Researcher: The target is an HPt domain-containing protein from Nonlabens, and the binder is a nanobody of 113 residues. HPt domains are known for passing phosphoryl groups along bacterial signalling relays. Both chains are numbered sequentially, so the nanobody's numbers follow no antibody scheme.
Target sequence: MKKMTYDLSQIKNISDNDPDFIKMMVDTFVKEMPVDLERLAAAVVEEDRVNVHRFAHKMKPSLELFGLKSHEHAHNLEIWGKEDIQKDINEDFMILHQELENTLIELKRDF
Starting design: QVQLQESGGGLVQPGGSLRLSCAASGTDIEYSYMGWYRQAPGKERELVASIITDGSTYYAESVEGRFTISRDNVKNTLYLQMNSLKPEDTAMYYCRDILRQSWGQGTQVTVSS

In silico complex, binder last:
């Protein structure tokens, strides 16, 4: 039995299980999320609250739609960037980075 | 808060054309997945067409070749050009921001002689 970091239940529902539309959404996720992740990484390193909020906010709906648990970590990063919270955000980012990289490998394999 | 307002529906004869518009606020449609869905009486809501971030489009088989989805990123407005309309196209048409999972209120399209 295959173990995956993603869950397509929501995508199947919104696409009426159309395989061409599902493939289109998967391909776009695989194309765009690495770019967003890189931009978020740079903002985290620089402690740039404005851009951490911006890129975490942008990524969160896609992470949630594809069923990634790390949408919760994207939310934490988003809130840190928006509010004056004093905490080390590197753990949230590293968890998000690791899960998303695994998801990208799995999606390229499976689609 | 995402707000989507559809317009352009109406009564049209078979073979006619309509252009639906969906004005969006609270979201940037250029960076989202946008779609048109429809719901005929007694049926479930179904996907009609979508346009995603890189401009790629999808059409349901029943409308391909007759309907065209497009967007104006400056006006933040989604469009559906519907040509060669048939009675089976009669439905409430909804604009959707797929990533934000937000719906418009709908606009009625009725194709009847």
């Amino acid at each position: 039995m295959k173990k995956m970091t993603y869950d397509l239940s929501q995508i199947k529902n919104i696409s009426d299980n159309d395989p061409d539309f599902i493939k289109m959404m998967v391909d776009t996720f695989v194309k765009e999320m690495p770019v967003d992740l890189e931009r978020l990484a740079a903002a985290v390193v620089e402690e740039d609250r404005v851009n951490v909020h911006r890129f975490a906010h942008k990524m969160k709906p896609s992470l949630e739609l594809f069923g990634l648990k790390s949408h919760e970590h994207a939310h934490n990063l988003e809130i840190w960037g928006k509010e004056d919270i004093q905490k080390d955000i590197n753990e949230d980012f590293m968890i998000l980075h690791q899960e998303l990289e695994n998801t990208l490998i799995e999606l390229k394999r499976d689609f | 808060q995402v707000q989507l307002q559809e317009s352009g529906g109406g009564l049209v004869q078979p073979g006619g054309s309509l252009r639906l518009s969906c004005a969006a606020s609270g979201t940037d449609i250029e960076y989202s997945y946008m779609g048109w869905y429809r719901q005929a009486p007694g049926k479930e809501r179904e996907l009609v067409a979508s346009i995603i971030t890189d401009g790629s489009t999808y059409y349901a088989e029943s409308v391909e070749g007759r309907f065209t989805i497009s967007r104006d990123n400056v006006k933040n407005t989604l469009y559906l050009q519907m040509n060669s309309l048939k009675p089976e196209d009669t439905a409430m048409y909804y604009c959707r921001d797929i990533l934000r999972q937000s719906w418009g209120q709908g606009t009625q399209v009725t194709v009847s002689s």
Which part of the target is in play?

Modeller: A mostly helical face. It offers greasy side chains (Ile14, Phe21, Met24, Met25, Phe29, Leu65), charged ones (Lys31, Glu32, Lys58, with Asp18 in a loop), and His57, Pro61 and some small polar residues. Every pose and every verdict here is computed by structure prediction; nothing is measured at the bench. The starting design has no pose that can be trusted, so its contacts can't be read.

Researcher: Start with CDR2 of the nanobody, at Thr53. The first candidate is T53I, which swaps a small polar residue for a greasy, branched one. What does it do?

Modeller: With no reliable pose, nobody can say what Thr53 touches. The candidate underperforms the starting design in silico, so the starting design stays as the current lead. Ile53 has no dependable pose either, and the contacts leave the drop unexplained.

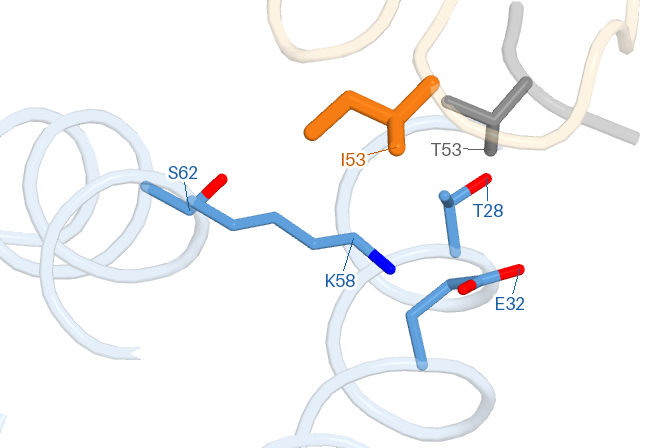
T53I on the binder, with the old side chain in gray, the new one in orange and the target's Thr28, Glu32, Lys58 and Ser62 in blue. Throughout, dashed lines are the polar contacts of just the one model drawn; a bond that most other predictions lack is treated as absent in the text.

Researcher: What about T53Y at the same position? That is a large aromatic ring that keeps a hydroxyl.

Modeller: Thr53 is as unreadable as before. This candidate too is expected to be a weaker binder than the current lead, which is kept. Tyr53 settles into no trustworthy pose, so any reason would be a guess.

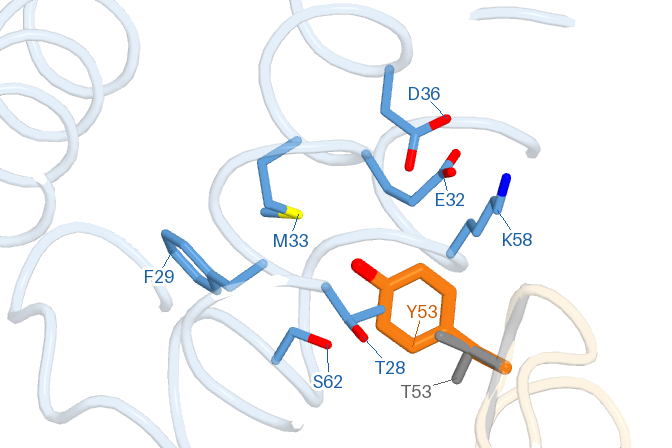
T53Y on the binder, with the old binder laid onto the new pose, near the target's Thr28, Glu32, Lys58 and Ser62.

Researcher: One residue along, D54I replaces a negative charge with a greasy side chain. How does it compare?

Modeller: Asp54 has no readable contacts in the lead. The change underperforms in silico, and the lead doesn't move. Ile54 can't be placed with confidence, so the structures don't say why.

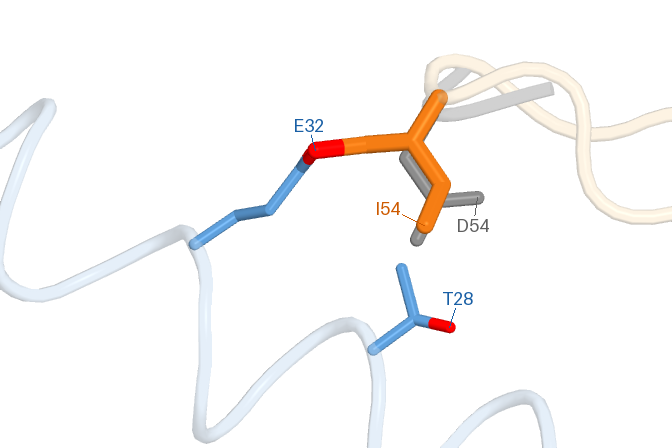
D54I on the binder, with the old binder laid onto the new pose, near the target's Thr28 and Glu32.

Researcher: Now CDR3. R100F trades a long, positively charged side chain for an aromatic ring. What happens?

Modeller: Arg100 has no contacts that can be read. The candidate outperforms the starting design in silico and becomes the current lead. Phe100 now lies against the target's Pro61. An uncharged ring probably suits proline's greasy surface better than a charged chain does.

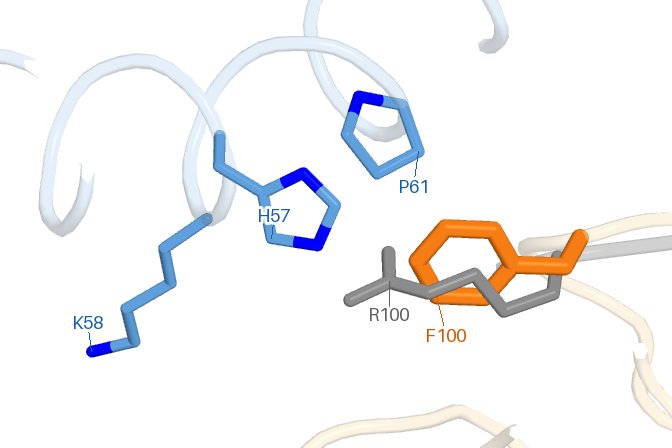
R100F on the binder, beside the target's His57, Lys58 and Pro61.

Researcher: Back in CDR2, what does I52G do? It removes the whole side chain.

Modeller: In the current lead, Ile52 rests against the target's Met24 and Thr28. The glycine candidate is expected to be a far weaker binder, and the lead stands. The reliable pose is gone too. Glycine has no side chain to fill that greasy contact, which is the likely reason.

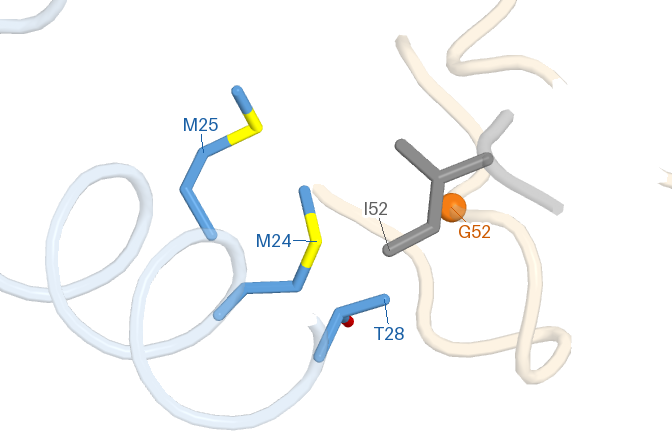
I52G on the binder, beside the target's Met24, Met25 and Thr28.

Researcher: Next is D54N, nearly the same shape without the charge. What is Asp54 doing in this lead?

Modeller: It forms a salt bridge with the target's Lys31. The candidate underperforms by a wide margin in silico, so Asp54 stays. Asn54 has no dependable pose. Asparagine is neutral and can't form a salt bridge, so the lost charge is a reasonable suspect.

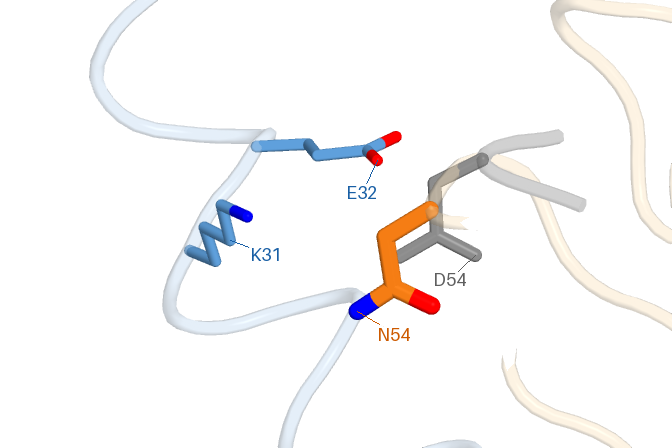
D54N on the binder, beside the target's Lys31 and Glu32.

Researcher: The next candidate carries four changes: Y33E + I52A + R96P + F100L. That touches all three CDRs. What is at stake?

Modeller: On the target, Tyr33 packs against Met25 and Leu65, Ile52 against Met24 and Thr28, and Phe100 against Pro61, while Arg96 only grazes Ile14. Together the changes are expected to give a far weaker binder, and the lead is unchanged. None of the four new residues has a trustworthy contact. Putting a charge at 33 and trimming 52 could each hurt, but the blame can't be divided.

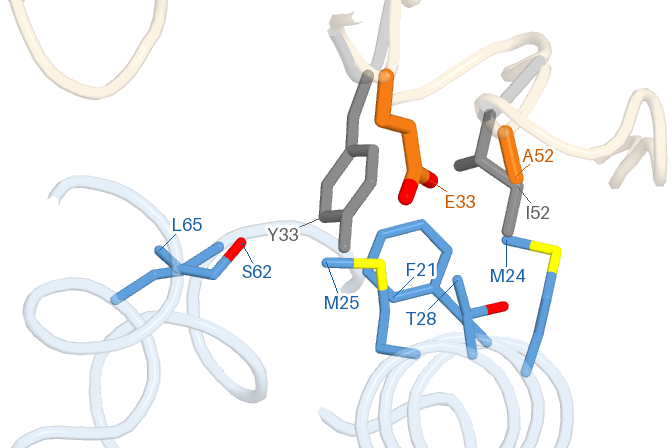
Y33E and I52A on the binder, laid onto the earlier design's pose, near the target's Met24, Met25, Thr28 and Leu65.

Researcher: T53S returns to position 53 and takes away just a methyl group. Does so small a change register?

Modeller: Thr53 hydrogen-bonds to the target's Glu32 in the current lead. The serine candidate outperforms it in silico and takes its place. Ser53 keeps the same hydrogen bond, so the contacts don't account for the gain. A smaller side chain may simply fit more easily here.

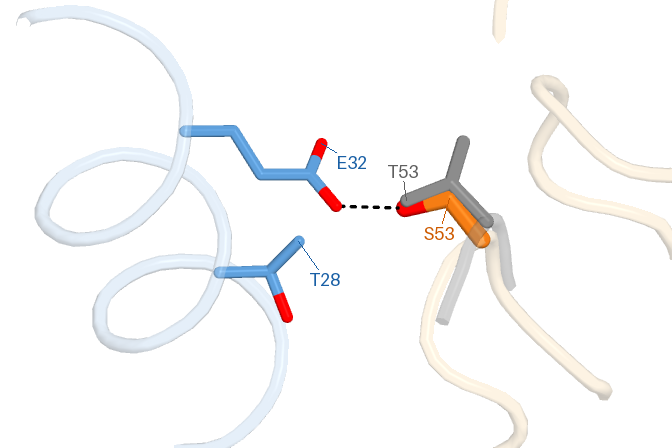
T53S on the binder, beside the target's Thr28 and Glu32.

Researcher: Y33F is another small edit, removing only a hydroxyl from CDR1. What does Tyr33 touch now?

Modeller: It packs against the target's Met25, Thr28 and Leu65. Without the hydroxyl, the candidate underperforms by a wide margin in silico, and Tyr33 is retained. Phe33 loses the confident pose altogether. The hydroxyl evidently matters to the prediction, yet no polar contact with the target is seen for it, so the reason stays open.

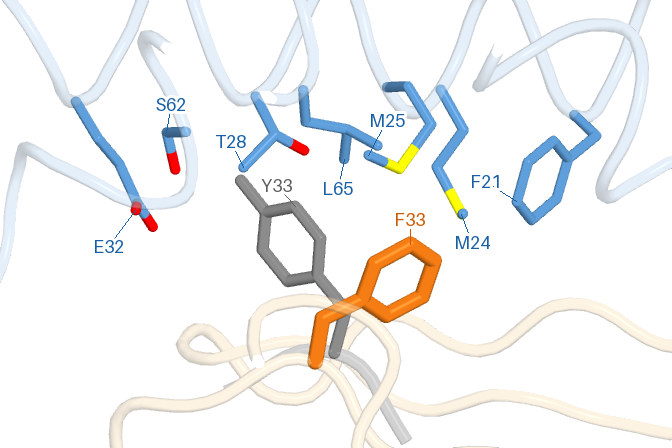
Y33F on the binder, beside the target's Met25, Thr28, Glu32 and Leu65.

Researcher: At the start of CDR3, R96F puts a ring where a charge was. What does Arg96 contribute?

Modeller: Little: a glancing touch on the target's Ile14. The candidate is nevertheless expected to be a stronger binder, and it becomes the current lead. Phe96 itself holds no lasting contact. The gains are elsewhere on the binder: the Tyr37 side chain hydrogen-bonds to the backbone of the target's Ile14, and Ile98 packs on Phe21. The benefit therefore looks indirect.

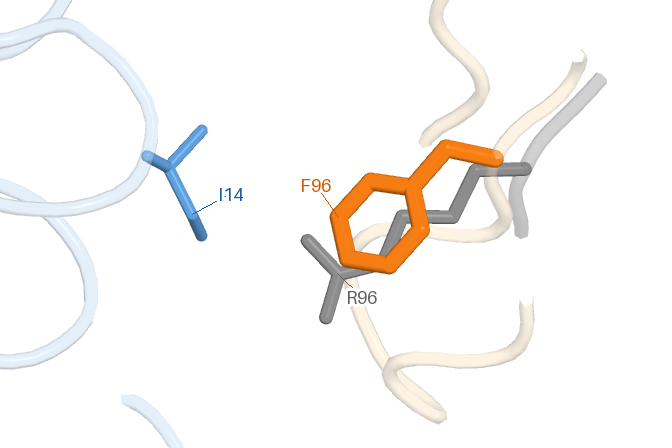
R96F on the binder, beside the target's Ile14.

Researcher: Consider I52D, which puts a negative charge at position 52. What is the result?

Modeller: Ile52 still sits against the target's Met24 and Thr28. With aspartate there, the candidate is expected to bind far more weakly, and the lead keeps its isoleucine. No reliable pose remains. A charged group is a poor match for a methionine side chain, which probably explains it.

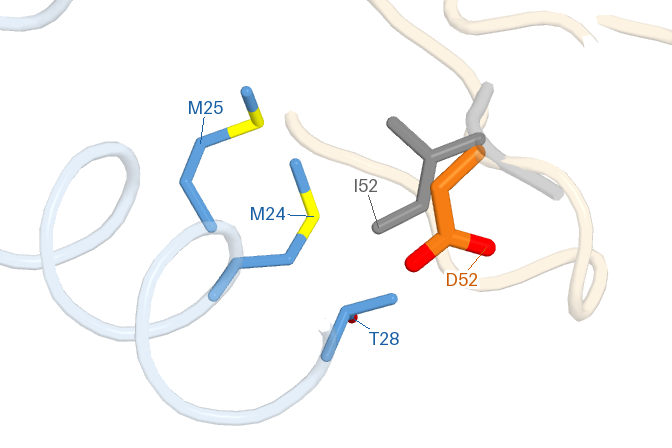
I52D on the binder, laid onto the earlier design's pose, near the target's Met24, Met25 and Thr28.

Researcher: Then I52F, which stays greasy but is larger and flat. Is that a better match?

Modeller: The contacts being replaced are the same, Met24 and Thr28 on the target. In silico this candidate falls far short of the current lead, which carries on unchanged. Phe52 has no confident pose. Since it is as greasy as the spot seems to need, its size or shape is the more likely problem.

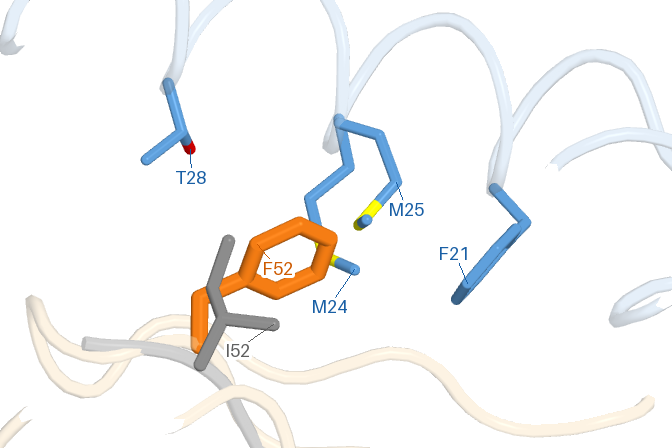
I52F on the binder, laid onto the earlier design's pose, near the target's Phe21, Met24, Met25 and Thr28.

Researcher: In CDR3, Q101Y swaps a polar side chain for a bulky aromatic one. Does Gln101 have a partner?

Modeller: Yes, it hydrogen-bonds to the target's Gln10. The tyrosine candidate underperforms in silico, so Gln101 remains. Tyr101 finds no lasting contact of its own. The larger ring may not fit well at this position.

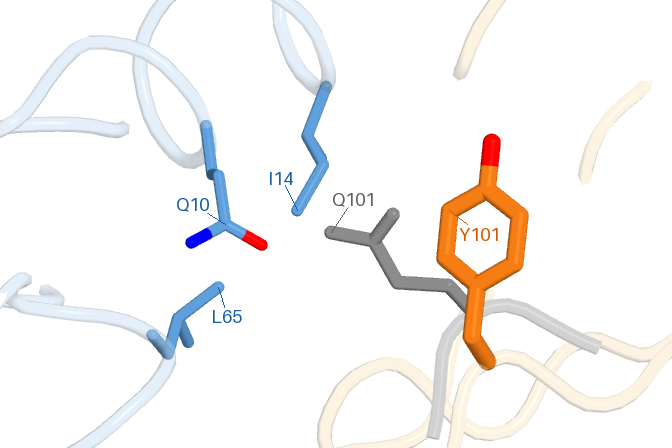
Q101Y on the binder, beside the target's Gln10, Ile14 and Leu65.

Researcher: Next door, F100W replaces one aromatic with a larger one. What changes?

Modeller: Phe100 packs on the target's Pro61. The tryptophan candidate is expected to be a stronger binder and becomes the current lead. Trp100 covers both His57 and Pro61, and that broader aromatic contact is a likely reason. Elsewhere, Gln101 gives up its hydrogen bond to Gln10, and Asp54 no longer sits close to the like charge of Glu32.

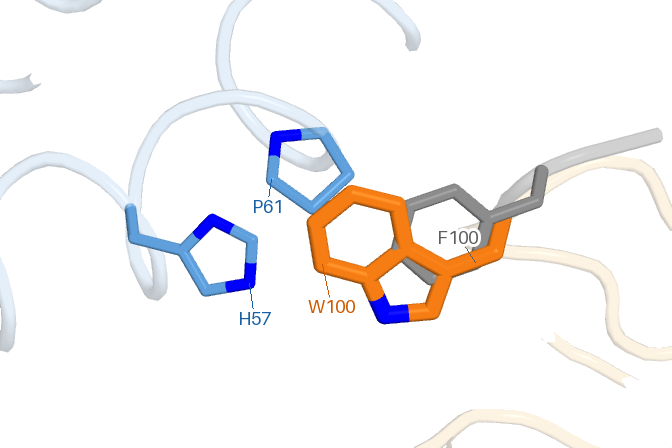
F100W on the binder, beside the target's His57 and Pro61.

Researcher: Here is another combined candidate: I52L + T57I + F96R + Q101N. One of these puts arginine back at 96. What do the old residues touch?

Modeller: Ile52 packs on the target's Met24 and Thr28. Thr57 just brushes Met24, Gln101 brushes Ile14 and Leu65, and Phe96 has no lasting contact. The set outperforms the current lead in silico and replaces it. Leu52 reaches Met25 as well as Met24 and Thr28. Ile57 still only brushes Met24, Arg96 grazes Ile14, and Asn101 holds nothing steadily. Tyr33 now packs on Leu65, and Asp54 packs on and hydrogen-bonds to Thr28. Leucine's added contact is suggestive, but the changes come together and can't be credited singly.

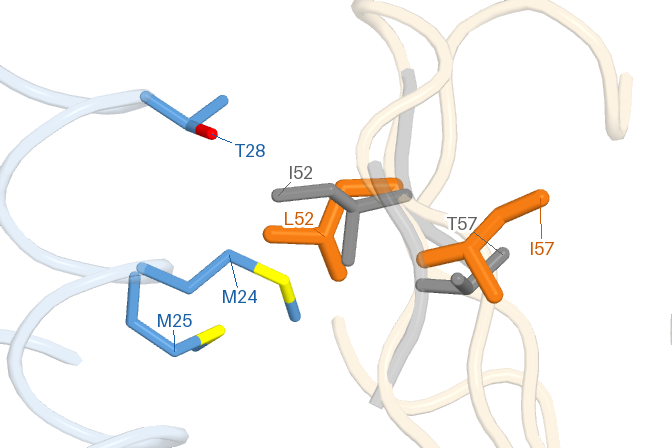
I52L and T57I on the binder, beside the target's Met24, Met25 and Thr28.

Researcher: S50N enlarges a small polar residue at the edge of CDR2. Is there room for it?

Modeller: Ser50 lightly touches the target's Phe21 and Met24. The asparagine candidate is expected to be a weaker binder, so Ser50 stays. Asn50 does pack on Phe21, but the binder's Leu47 loses its contact with Ser15. The extra bulk perhaps disturbs its surroundings more than it helps.

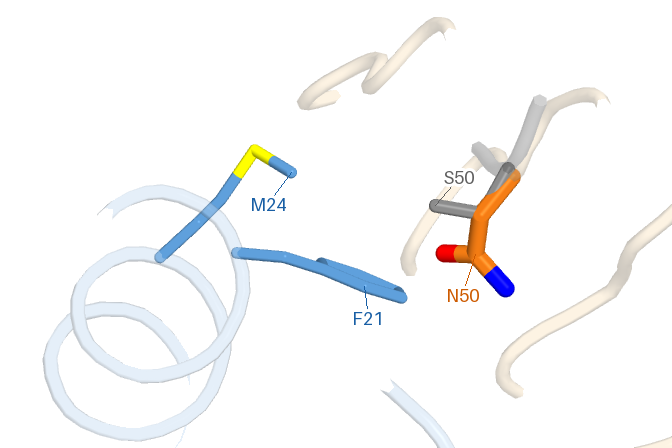
S50N on the binder, beside the target's Phe21 and Met24.

Researcher: And D54R, which reverses the charge at 54?

Modeller: Asp54 hydrogen-bonds to the target's Thr28 and packs on it, and its backbone hydrogen-bonds to Glu32, although the two negative charges sit close together. The arginine candidate underperforms by a wide margin in silico, and the lead holds. Arg54 lies against Lys31 and Glu32, but those hydrogen bonds are gone, as is Tyr37's to the backbone of Ile14. Putting a positive charge beside Lys31 is a plausible cost.

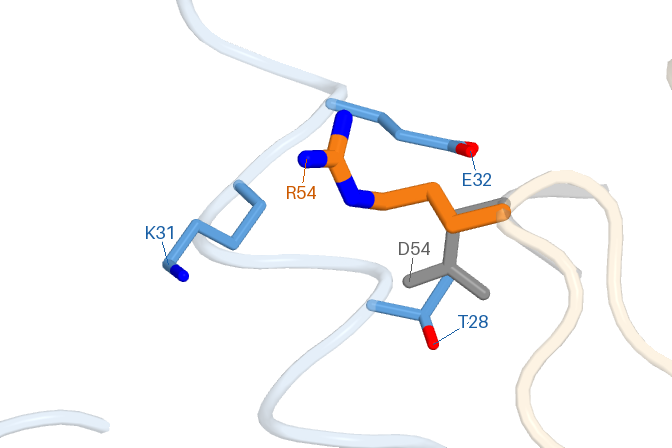
D54R on the binder, beside the target's Thr28, Lys31 and Glu32.

Researcher: Which design is the best overall, then?

Modeller: The one that brought in I52L + T57I + F96R + Q101N. Relative to the start it carries I52L + T53S + T57I + R100W + Q101N, with the original Arg96. It is expected to be a far stronger binder than the starting design, and its predicted interface is confident.
Final design: QVQLQESGGGLVQPGGSLRLSCAASGTDIEYSYMGWYRQAPGKERELVASILSDGSIYYAESVEGRFTISRDNVKNTLYLQMNSLKPEDTAMYYCRDILWNSWGQGTQVTVSS

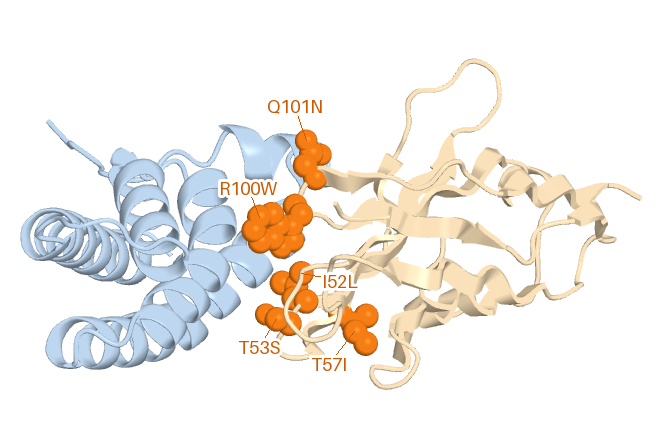
The whole final complex, with the target in pale blue, the binder in pale orange, and the side chains that differ from the start as orange spheres.

Researcher: So what does this target want from a binder?

Modeller: The predictions favor a greasy core with a few exact polar contacts around it. Position 52 wants a mid-sized aliphatic side chain, isoleucine or leucine, against Met24 and Thr28; glycine, aspartate and phenylalanine all fall far behind. Position 33 wants tyrosine in full, since even phenylalanine fails badly. Position 100 wants a broad aromatic over Pro61 and His57, with tryptophan ahead of phenylalanine and phenylalanine ahead of arginine.

Researcher: And the polar positions?

Modeller: Position 53 favors a small hydroxyl residue near Glu32, serine over threonine, and not isoleucine or tyrosine. Position 54 wants aspartate: isoleucine, asparagine and arginine all do worse. Small serine is preferred to asparagine at 50, and tyrosine is best avoided at 101. Position 96 is unsettled, because phenylalanine helps alone, yet arginine returns within a winning set. Tyr58, which contacts Asp18, Phe21 and Met24, and Tyr37, Leu47, Ile98 and Leu99 also touch the target in the final model, but no candidate varies them, so their importance is untested even in prediction.